# Designing a minibinder against an Actinomycetes phosphatase-domain protein

The target is a tyrosine specific protein phosphatases domain-containing protein from Actinomycetes.

Target sequence: MGRSEWVDTIGWQQMLDEGVATVIDVRTPPEIKRRELDPEATVPREIQRIHLPVEDVDHEPFWQRNAPYPMHPGAYADTMETFGDRVATAITTVRDSWTDGGTVLHCTAGRDRTGLVLGLLLQLPDIPGGPADWAEHERVYASGAYGINEHHRTSPVPHPYESYLPPADFEKELADRLSSYRRFLRQWPGDRVAELLDRHGL

Starting binder sequence: MSIEEKLKQVMYLIWKIRKIGSEDDDDDEREKKIKELERLLEEAKRLFDEVIEEKDDDDDLEIPINRAATSIEKADDYIKALKNR

Computed backbone of the complex, before any changes:
Amino acid sequence: MGRSEWVDTIGWQQMLDEGVATVIDVRTPPEIKRRELDPEATVPREIQRIHLPVEDVDHEPFWQRNAPYPMHPGAYADTMETFGDRVATAITTVRDSWTDGGTVLHCTAGRDRTGLVLGLLLQLPDIPGGPADWAEHERVYASGAYGINEHHRTSPVPHPYESYLPPADFEKELADRLSSYRRFLRQWPGDRVAELLDRHGL
Amino acid sequence: MSIEEKLKQVMYLIWKIRKIGSEDDDDDEREKKIKELERLLEEAKRLFDEVIEEKDDDDDLEIPINRAATSIEKADDYIKALKNR
Repeated sequence: MGRSEWVDTIGWQQMLDEGVATVIDVRTPPEIKRRELDPEATVPREIQRIHLPVEDVDHEPFWQRNAPYPMHPGAYADTMETFGDRVATAITTVRDSWTDGGTVLHCTAGRDRTGLVLGLLLQLPDIPGGPADWAEHERVYASGAYGINEHHRTSPVPHPYESYLPPADFEKELADRLSSYRRFLRQWPGDRVAELLDRHGL
Repeated sequence: MSIEEKLKQVMYLIWKIRKIGSEDDDDDEREKKIKELERLLEEAKRLFDEVIEEKDDDDDLEIPINRAATSIEKADDYIKALKNR
């Protein structure tokens, strides 16, 4: 899901009515900001909100390599090398929150940090329903990519670093992203994800 | 720096503009902040001009060049909007 500031009061109530108990925000602190055109919203008190930034905004060498953000799965290995402990914490927090009900995980766009955390979580051998196959990973990632590209088309406020891509250009870029995402996930079989969690006492 | 490294540096400078510009600040430092943002934008433009001068017609770089050009244009508009607040 993209940034939660897009959700109005009715949307928040619908999430609660559908059984959402936890919303996890993996954005850096400067990204957590209401914008002029964001709808007014009252967040239900029953929904727990957790902030777990997977990136450290003050890590200058990382941003020299990856600013404005890791925009492409080709950069996810660098996130894992630099912030693997933070990613591990996000994975276990999502999984542990399932005892309370449904969980919404979001970043700003709903594509990269959300895709990274969810992608690795779904590799684990002991998740409900078993680890995802590629078709499921592809569908989940593509859903986020389609969502943000549609937002670029309809938003009255231009994104600072991305623009809407017409369908032919979008499908070409999506295919490139999916190829890189698949290569990234192949480097992270479920036992490697589990080892990461164990190494951080999770 | 290679063309790819210059493009990364352009995007880093634009990111800095957005980060600094988004920080809630006191009004006493507003003019100093705007001058810093304008300095960062001028450096990004200078590096981007170098990319345009150095690239050749073999353009595996069309998408990142277009992204950098558009991001510079949007950052310029952003700074202008901040000046008018």

All structures and binding outcomes described here are computed predictions, not measurements.

## 1. Arg18Asp/Thr70His/Ser71Leu

Judged against the starting binder, the Arg18Asp/Thr70His/Ser71Leu design's predicted hold on the target is far looser. In the binder's first helix, Arg18 rests against target Pro160 and Tyr161, whereas the short, negative Asp18 finds no lasting partner. In the third helix, His70 loses threonine's faint contact with target Ser163. Leu71 lies against target Pro160 and Tyr161 but lacks the hydroxyl for serine's hydrogen bond to the Pro160 backbone. Any of the three could be responsible, and none is kept.

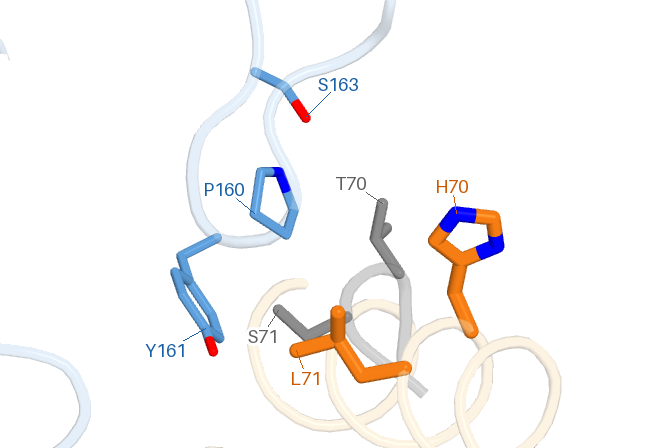
Ser71Leu and Thr70His, with old side chains in gray, new ones in orange, and target Pro160, Tyr161 and Ser163 in blue. Only one of the repeated predictions is pictured each time, with dashes for its possible hydrogen bonds; the text goes by what most predictions agree on, which may be fewer bonds.

## 2. Met11Ile

In this binder, Met11Ile reduces predicted binding. Met11, in the first helix, bridges target Pro68 and Tyr161. Isoleucine reaches only Pro68, and binder Arg18 also loses Tyr161. A shorter, branched side chain probably cannot span the two target loops as flexible methionine does. Met11 stays.

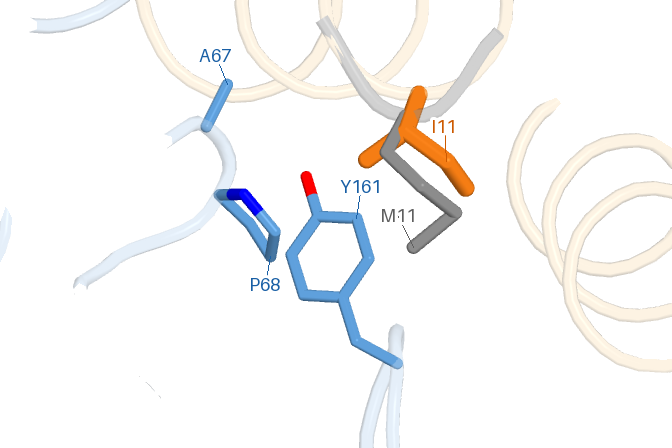
Met11Ile beside target Ala67, Pro68 and Tyr161.

## 3. Gln9Asn/Lys16Tyr/Arg67Tyr

With Gln9Asn/Lys16Tyr/Arg67Tyr, affinity is expected to decrease. The first-helix residues Gln9 and Lys16 only graze target Gln64 and Glu60, respectively, and their replacements make no lasting contact. In the third helix, Tyr67 keeps arginine's contact with target Met71, adds Glu162 and Glu173, and hydrogen-bonds to Glu173 and Arg177. Binder Met11, however, loses target Tyr161, which may outweigh those gains. The starting binder remains the best design so far.

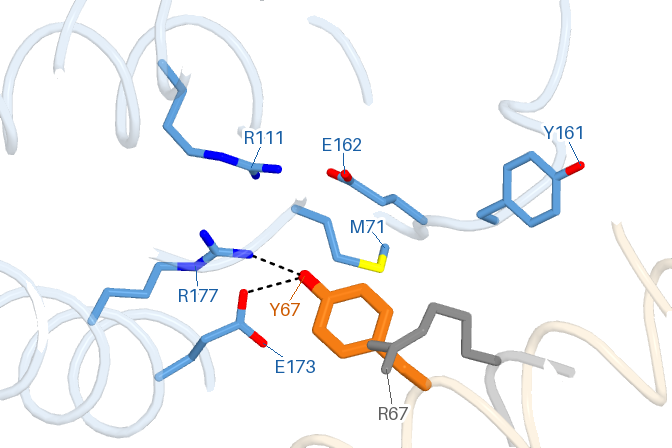
Arg67Tyr among target residues including Met71, Glu162, Glu173 and Arg177.

## 4. Tyr12His/Ser22Gly/Thr70Phe

The prediction is that Tyr12His/Ser22Gly/Thr70Phe weakens binding. Tyr12, in the first helix, hydrogen-bonds to target Glu60 and lies against Trp63, Gln64 and Ala67; the smaller histidine retains only Gln64. Gly22 gives up a glancing contact with target Lys33, and glycine tends to destabilize helices. Phe70 gains packing against target Tyr161, Glu162 and Ser163, while binder Lys74 loses its hydrogen bonds to the backbone of target His159 and Glu162. The lost bonds plausibly contribute, though no substitution is tested alone. All three are dropped.

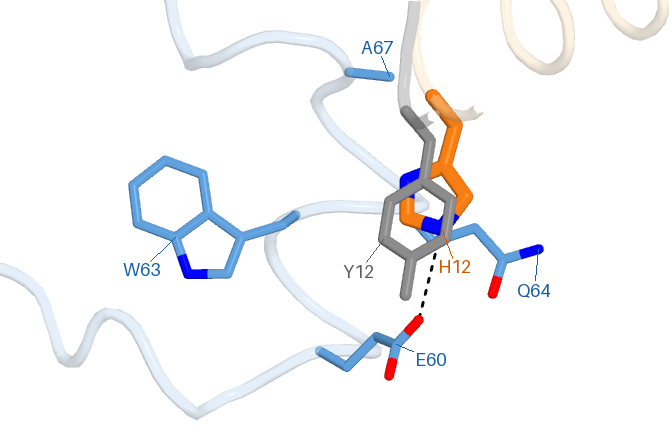
Tyr12His with target Glu60, Trp63, Gln64 and Ala67.

## 5. Met11Val/Ile14Val/Trp15Tyr

Compared with the best design so far, Met11Val/Ile14Val/Trp15Tyr has a much looser modelled hold. The original first-helix residues form a hydrophobic face covering target Trp63, Ala67, Pro68 and Tyr161. Every replacement is smaller, so that face may no longer fit. The variant cannot be placed reliably on the target, leaving this idea unchecked, and it is set aside.

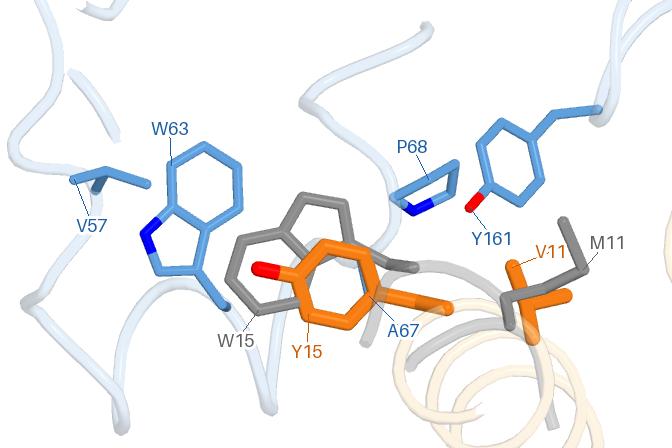
Trp15Tyr and Met11Val near target Val57, Trp63, Ala67, Pro68 and Tyr161.

## 6. Thr70His

On its own, Thr70His boosts predicted binding. Where threonine only brushes target Ser163, histidine settles against Tyr161, Glu162 and Ser163 and hydrogen-bonds to the backbone of His159 and Glu162. Binder Lys74 gives up those same backbone bonds and gains contact with target Pro158, while binder Arg18 loses target Tyr161.

Histidine's ring can both donate and accept hydrogen bonds while offering a flat packing surface, which probably suits this loop's exposed backbone. The same substitution makes no lasting contact in design 1, suggesting that its companions there masked its value. Thr70His is carried forward.

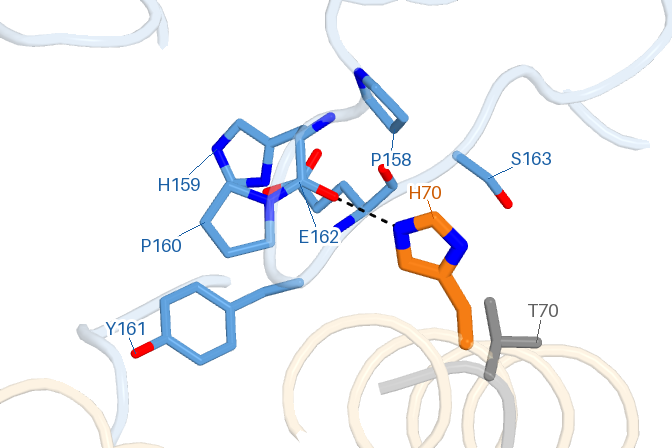
Thr70His beside the target loop from Pro158 to Ser163.

## 7. Lys74Glu

With Lys74Glu, predicted affinity stays about the same. Both side chains at this third-helix position lean on target Pro158 and Pro160. Since reversing the charge matters little, the contact probably relies on their hydrocarbon portions. The best design so far keeps Lys74.

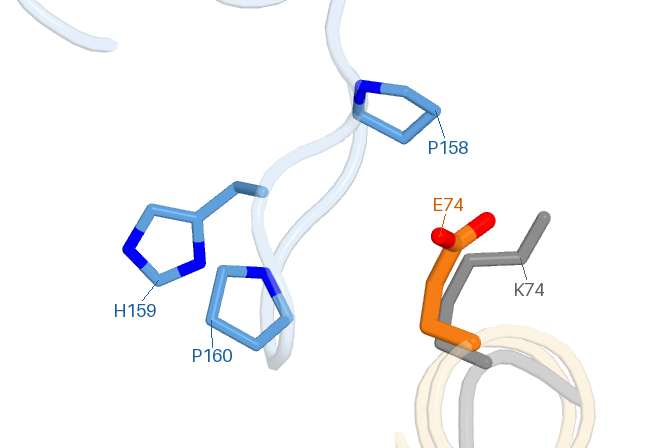
Lys74Glu with target Pro158, His159 and Pro160.

## 8. Ile14Lys/Lys16Arg/Arg67Tyr

The expectation is that Ile14Lys/Lys16Arg/Arg67Tyr greatly weakens binding. Beforehand, binder Ile14 contacts target Tyr161, and binder Lys16 skims target Glu60. Binder Arg67 touches target Met71 and forms a salt bridge with Glu173, though it sits near the similarly charged Arg177. The variant has no dependable bound arrangement, so its contacts are unknown. Placing a charge in the hydrophobic face and removing the salt bridge are both possible causes. None of these changes is kept.

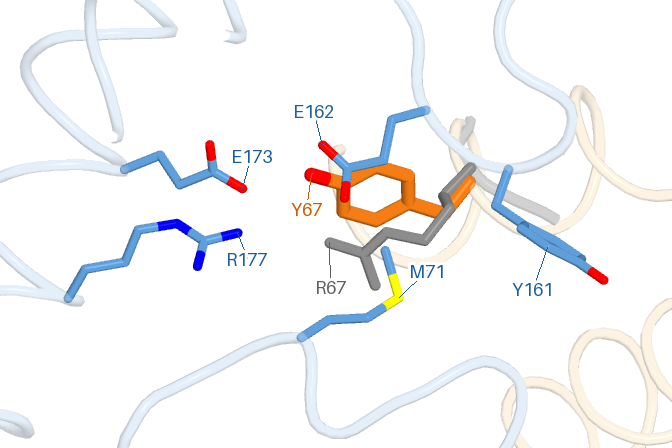
Arg67Tyr, laid onto the earlier design's pose, with target Met71, Tyr161, Glu162, Glu173 and Arg177.

## 9. Arg18Lys

Against the best design so far, the Arg18Lys variant's computed hold is far looser. Lysine preserves both the positive charge and the contact with target Pro160, so the contacts do not explain the loss. Charge alone appears insufficient here, and Arg18 stays.

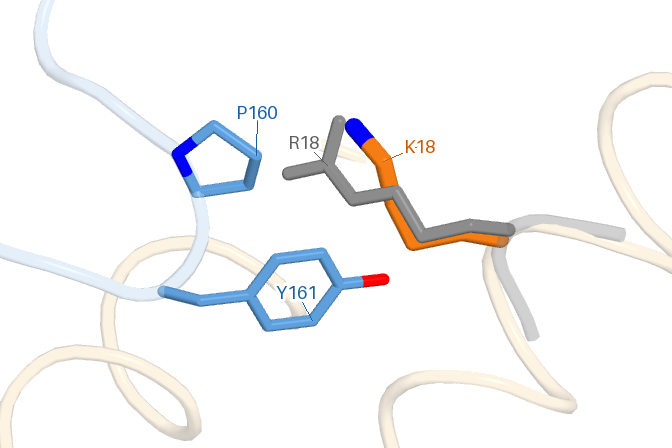
Arg18Lys next to target Pro160 and Tyr161.

## 10. Lys8Leu/Trp15Met/Glu62His

In this binder, Lys8Leu/Trp15Met/Glu62His improves predicted binding. In the first helix, Lys8 hardly reaches target Arg65, whereas Leu8 nestles against Arg65 and Ala67. Met15 keeps tryptophan's contacts with target Trp63 and Pro68 but releases Ala67, which binder Met11 now touches. In the third helix, His62 grazes target Asp169, where glutamate had no lasting partner.

Salt bridges from binder Lys19 to target Asp58 and from binder Arg67 to target Glu173 disappear. Better nonpolar packing around target Ala67 may more than compensate, although no single substitution can be credited. All three join His70 in the best design so far.

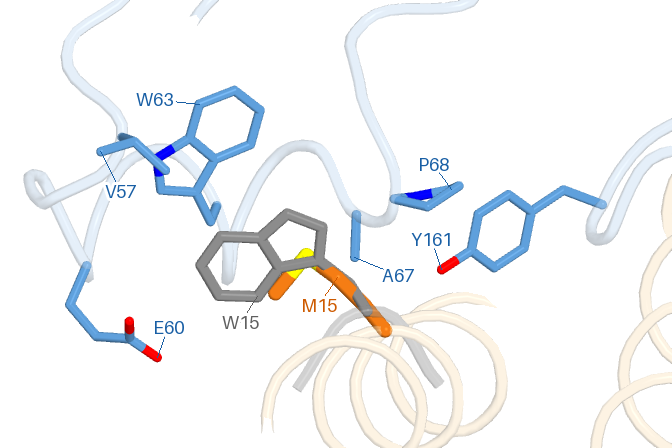
Trp15Met among target residues including Trp63, Ala67 and Pro68.

## 11. Tyr12Phe/Met15Trp/His70Leu

With Tyr12Phe/Met15Trp/His70Leu, affinity is expected to fall sharply. Phe12 keeps tyrosine's packing and adds target Trp63, but has no hydroxyl to bond with Glu60. Trp15 touches the same target residues as methionine. Leu70 merely brushes target Ser163, losing histidine's packing and backbone bonds. Binder Lys74 reclaims those bonds and binder Ser71 bonds to the backbone of target Pro160, but this apparently cannot replace the polar groups lost at positions 12 and 70. The design is dropped.

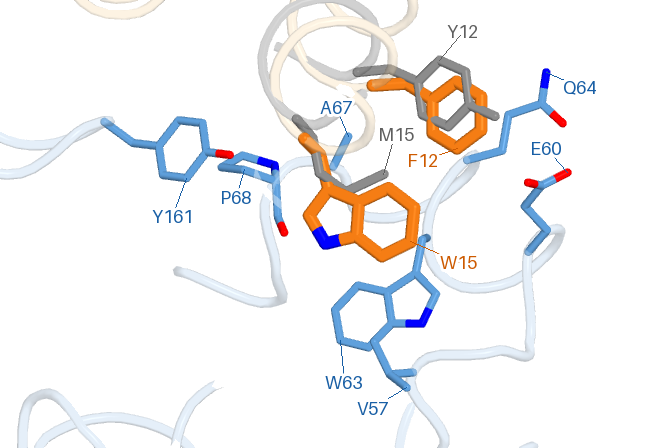
Tyr12Phe and Met15Trp with target residues including Glu60, Trp63, Gln64, Ala67 and Pro68.

## 12. Leu41His/Asn66Asp/His70Met

The prediction is that Leu41His/Asn66Asp/His70Met weakens binding. Binder positions 41 and 66, in the second and third helices, have no lasting target contact before or after, though they could affect the fold. Met70 only skims target Ser163, and binder Lys74 again takes over the backbone bonds while leaving target Pro158. As with leucine, losing histidine's fit to the loop is a plausible cause. Nothing is carried forward from this design.

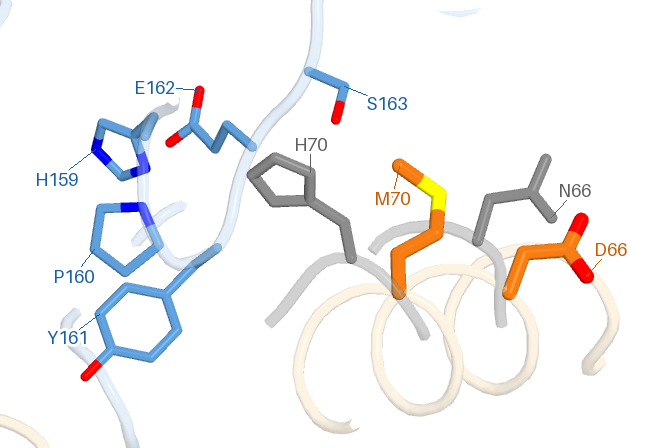
His70Met and Asn66Asp with the target loop from His159 to Ser163.

## 13. Leu8Phe/Arg18Leu/Ser71Asp

Relative to the best design so far, Leu8Phe/Arg18Leu/Ser71Asp has a far looser predicted grip. Before the change, binder Leu8 meets target Arg65 and Ala67, while binder Arg18 and Ser71 meet target Pro160 and Tyr161, respectively. No trustworthy placement emerges afterward. Losing Arg18 could be enough, given design 9, but a bulky ring at 8 or a charge at 71 may also hurt. The substitutions are discarded.

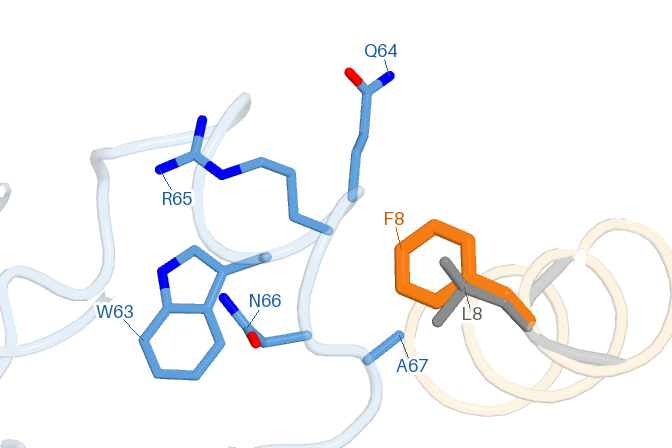
Leu8Phe, laid onto the earlier design's pose, beside target Trp63 through Ala67.

## 14. Leu8Trp/Arg18Phe/Ser71Leu

Here, Leu8Trp/Arg18Phe/Ser71Leu greatly reduces computed binding. Bulky hydrophobic groups now occupy the positions that faced target Arg65, Ala67, Pro160 and Tyr161, and the modelled complex is too uncertain to reveal new contacts. Crowding is possible, but so is the loss of Arg18 alone. The best design so far is unchanged.

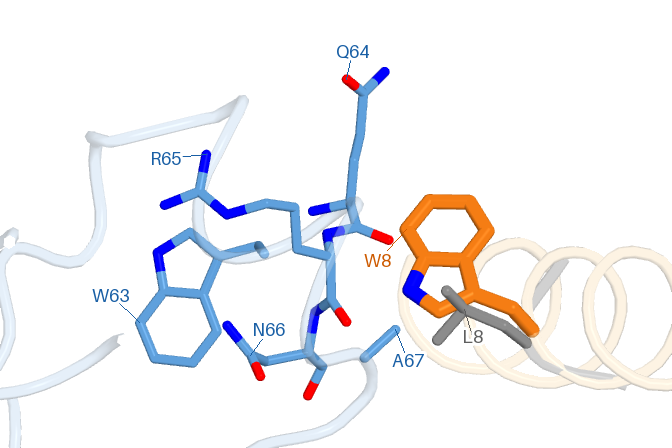
Leu8Trp, laid onto the earlier design's pose, beside target Trp63 through Ala67.

## 15. Arg18Asn

With Arg18Asn, predicted affinity drops steeply. Asparagine gains a hydrogen bond to target Tyr161 but loses arginine's packing against Pro160. Together with the lysine result, this suggests that arginine's length and flat guanidinium group matter in a way that neither a charge nor a new hydrogen bond replaces. Arg18 is retained.

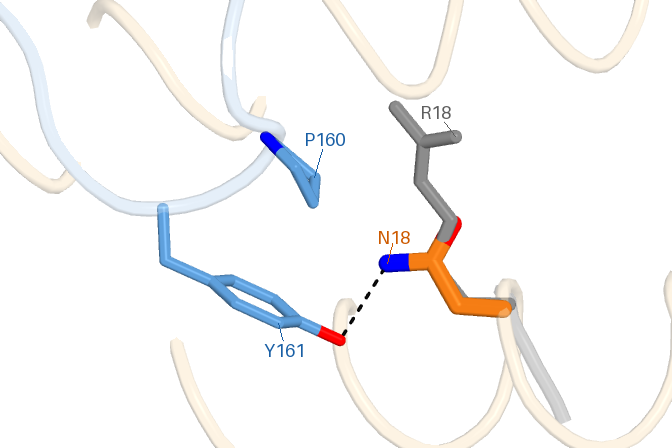
Arg18Asn next to target Pro160 and Tyr161.

## What this target wants from a binder

The best design overall is design 10, which carries Lys8Leu/Trp15Met/Glu62His/Thr70His. It has a confidently modelled interface and is predicted to bind far better than the starting binder.

Final binder sequence: MSIEEKLLQVMYLIMKIRKIGSEDDDDDEREKKIKELERLLEEAKRLFDEVIEEKDDDDDLHIPINRAAHSIEKADDYIKALKNR

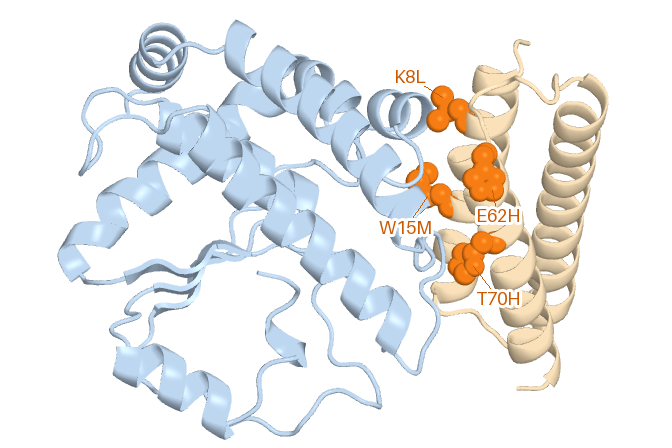
The whole final complex, with the target in pale blue, the binder in pale orange and side chains that differ from the start as orange spheres.

The predictions favor a largely hydrophobic first helix, with binder Leu8, Met11, Ile14 and Met15 covering target Trp63, Arg65, Ala67, Pro68 and Tyr161. Beside them, they favor tyrosine at 12, whose hydroxyl can bond to target Glu60, and specifically arginine at 18, against target Pro160.

In the third helix, they favor histidine at 70, which both packs against the target's His159–Ser163 loop and bonds to its backbone. Position 74 accepts lysine or glutamate. The evidence is clearest for Met11, Arg18 and His70, each tested alone; the other preferences rest on combined substitutions.

The predictions argue against replacing Arg18, shortening Met11 or putting a nonpolar side chain at 70. More tentatively, they disfavor a charge at 14, an aromatic ring at 8 or 67, and a larger or charged residue in place of Ser71.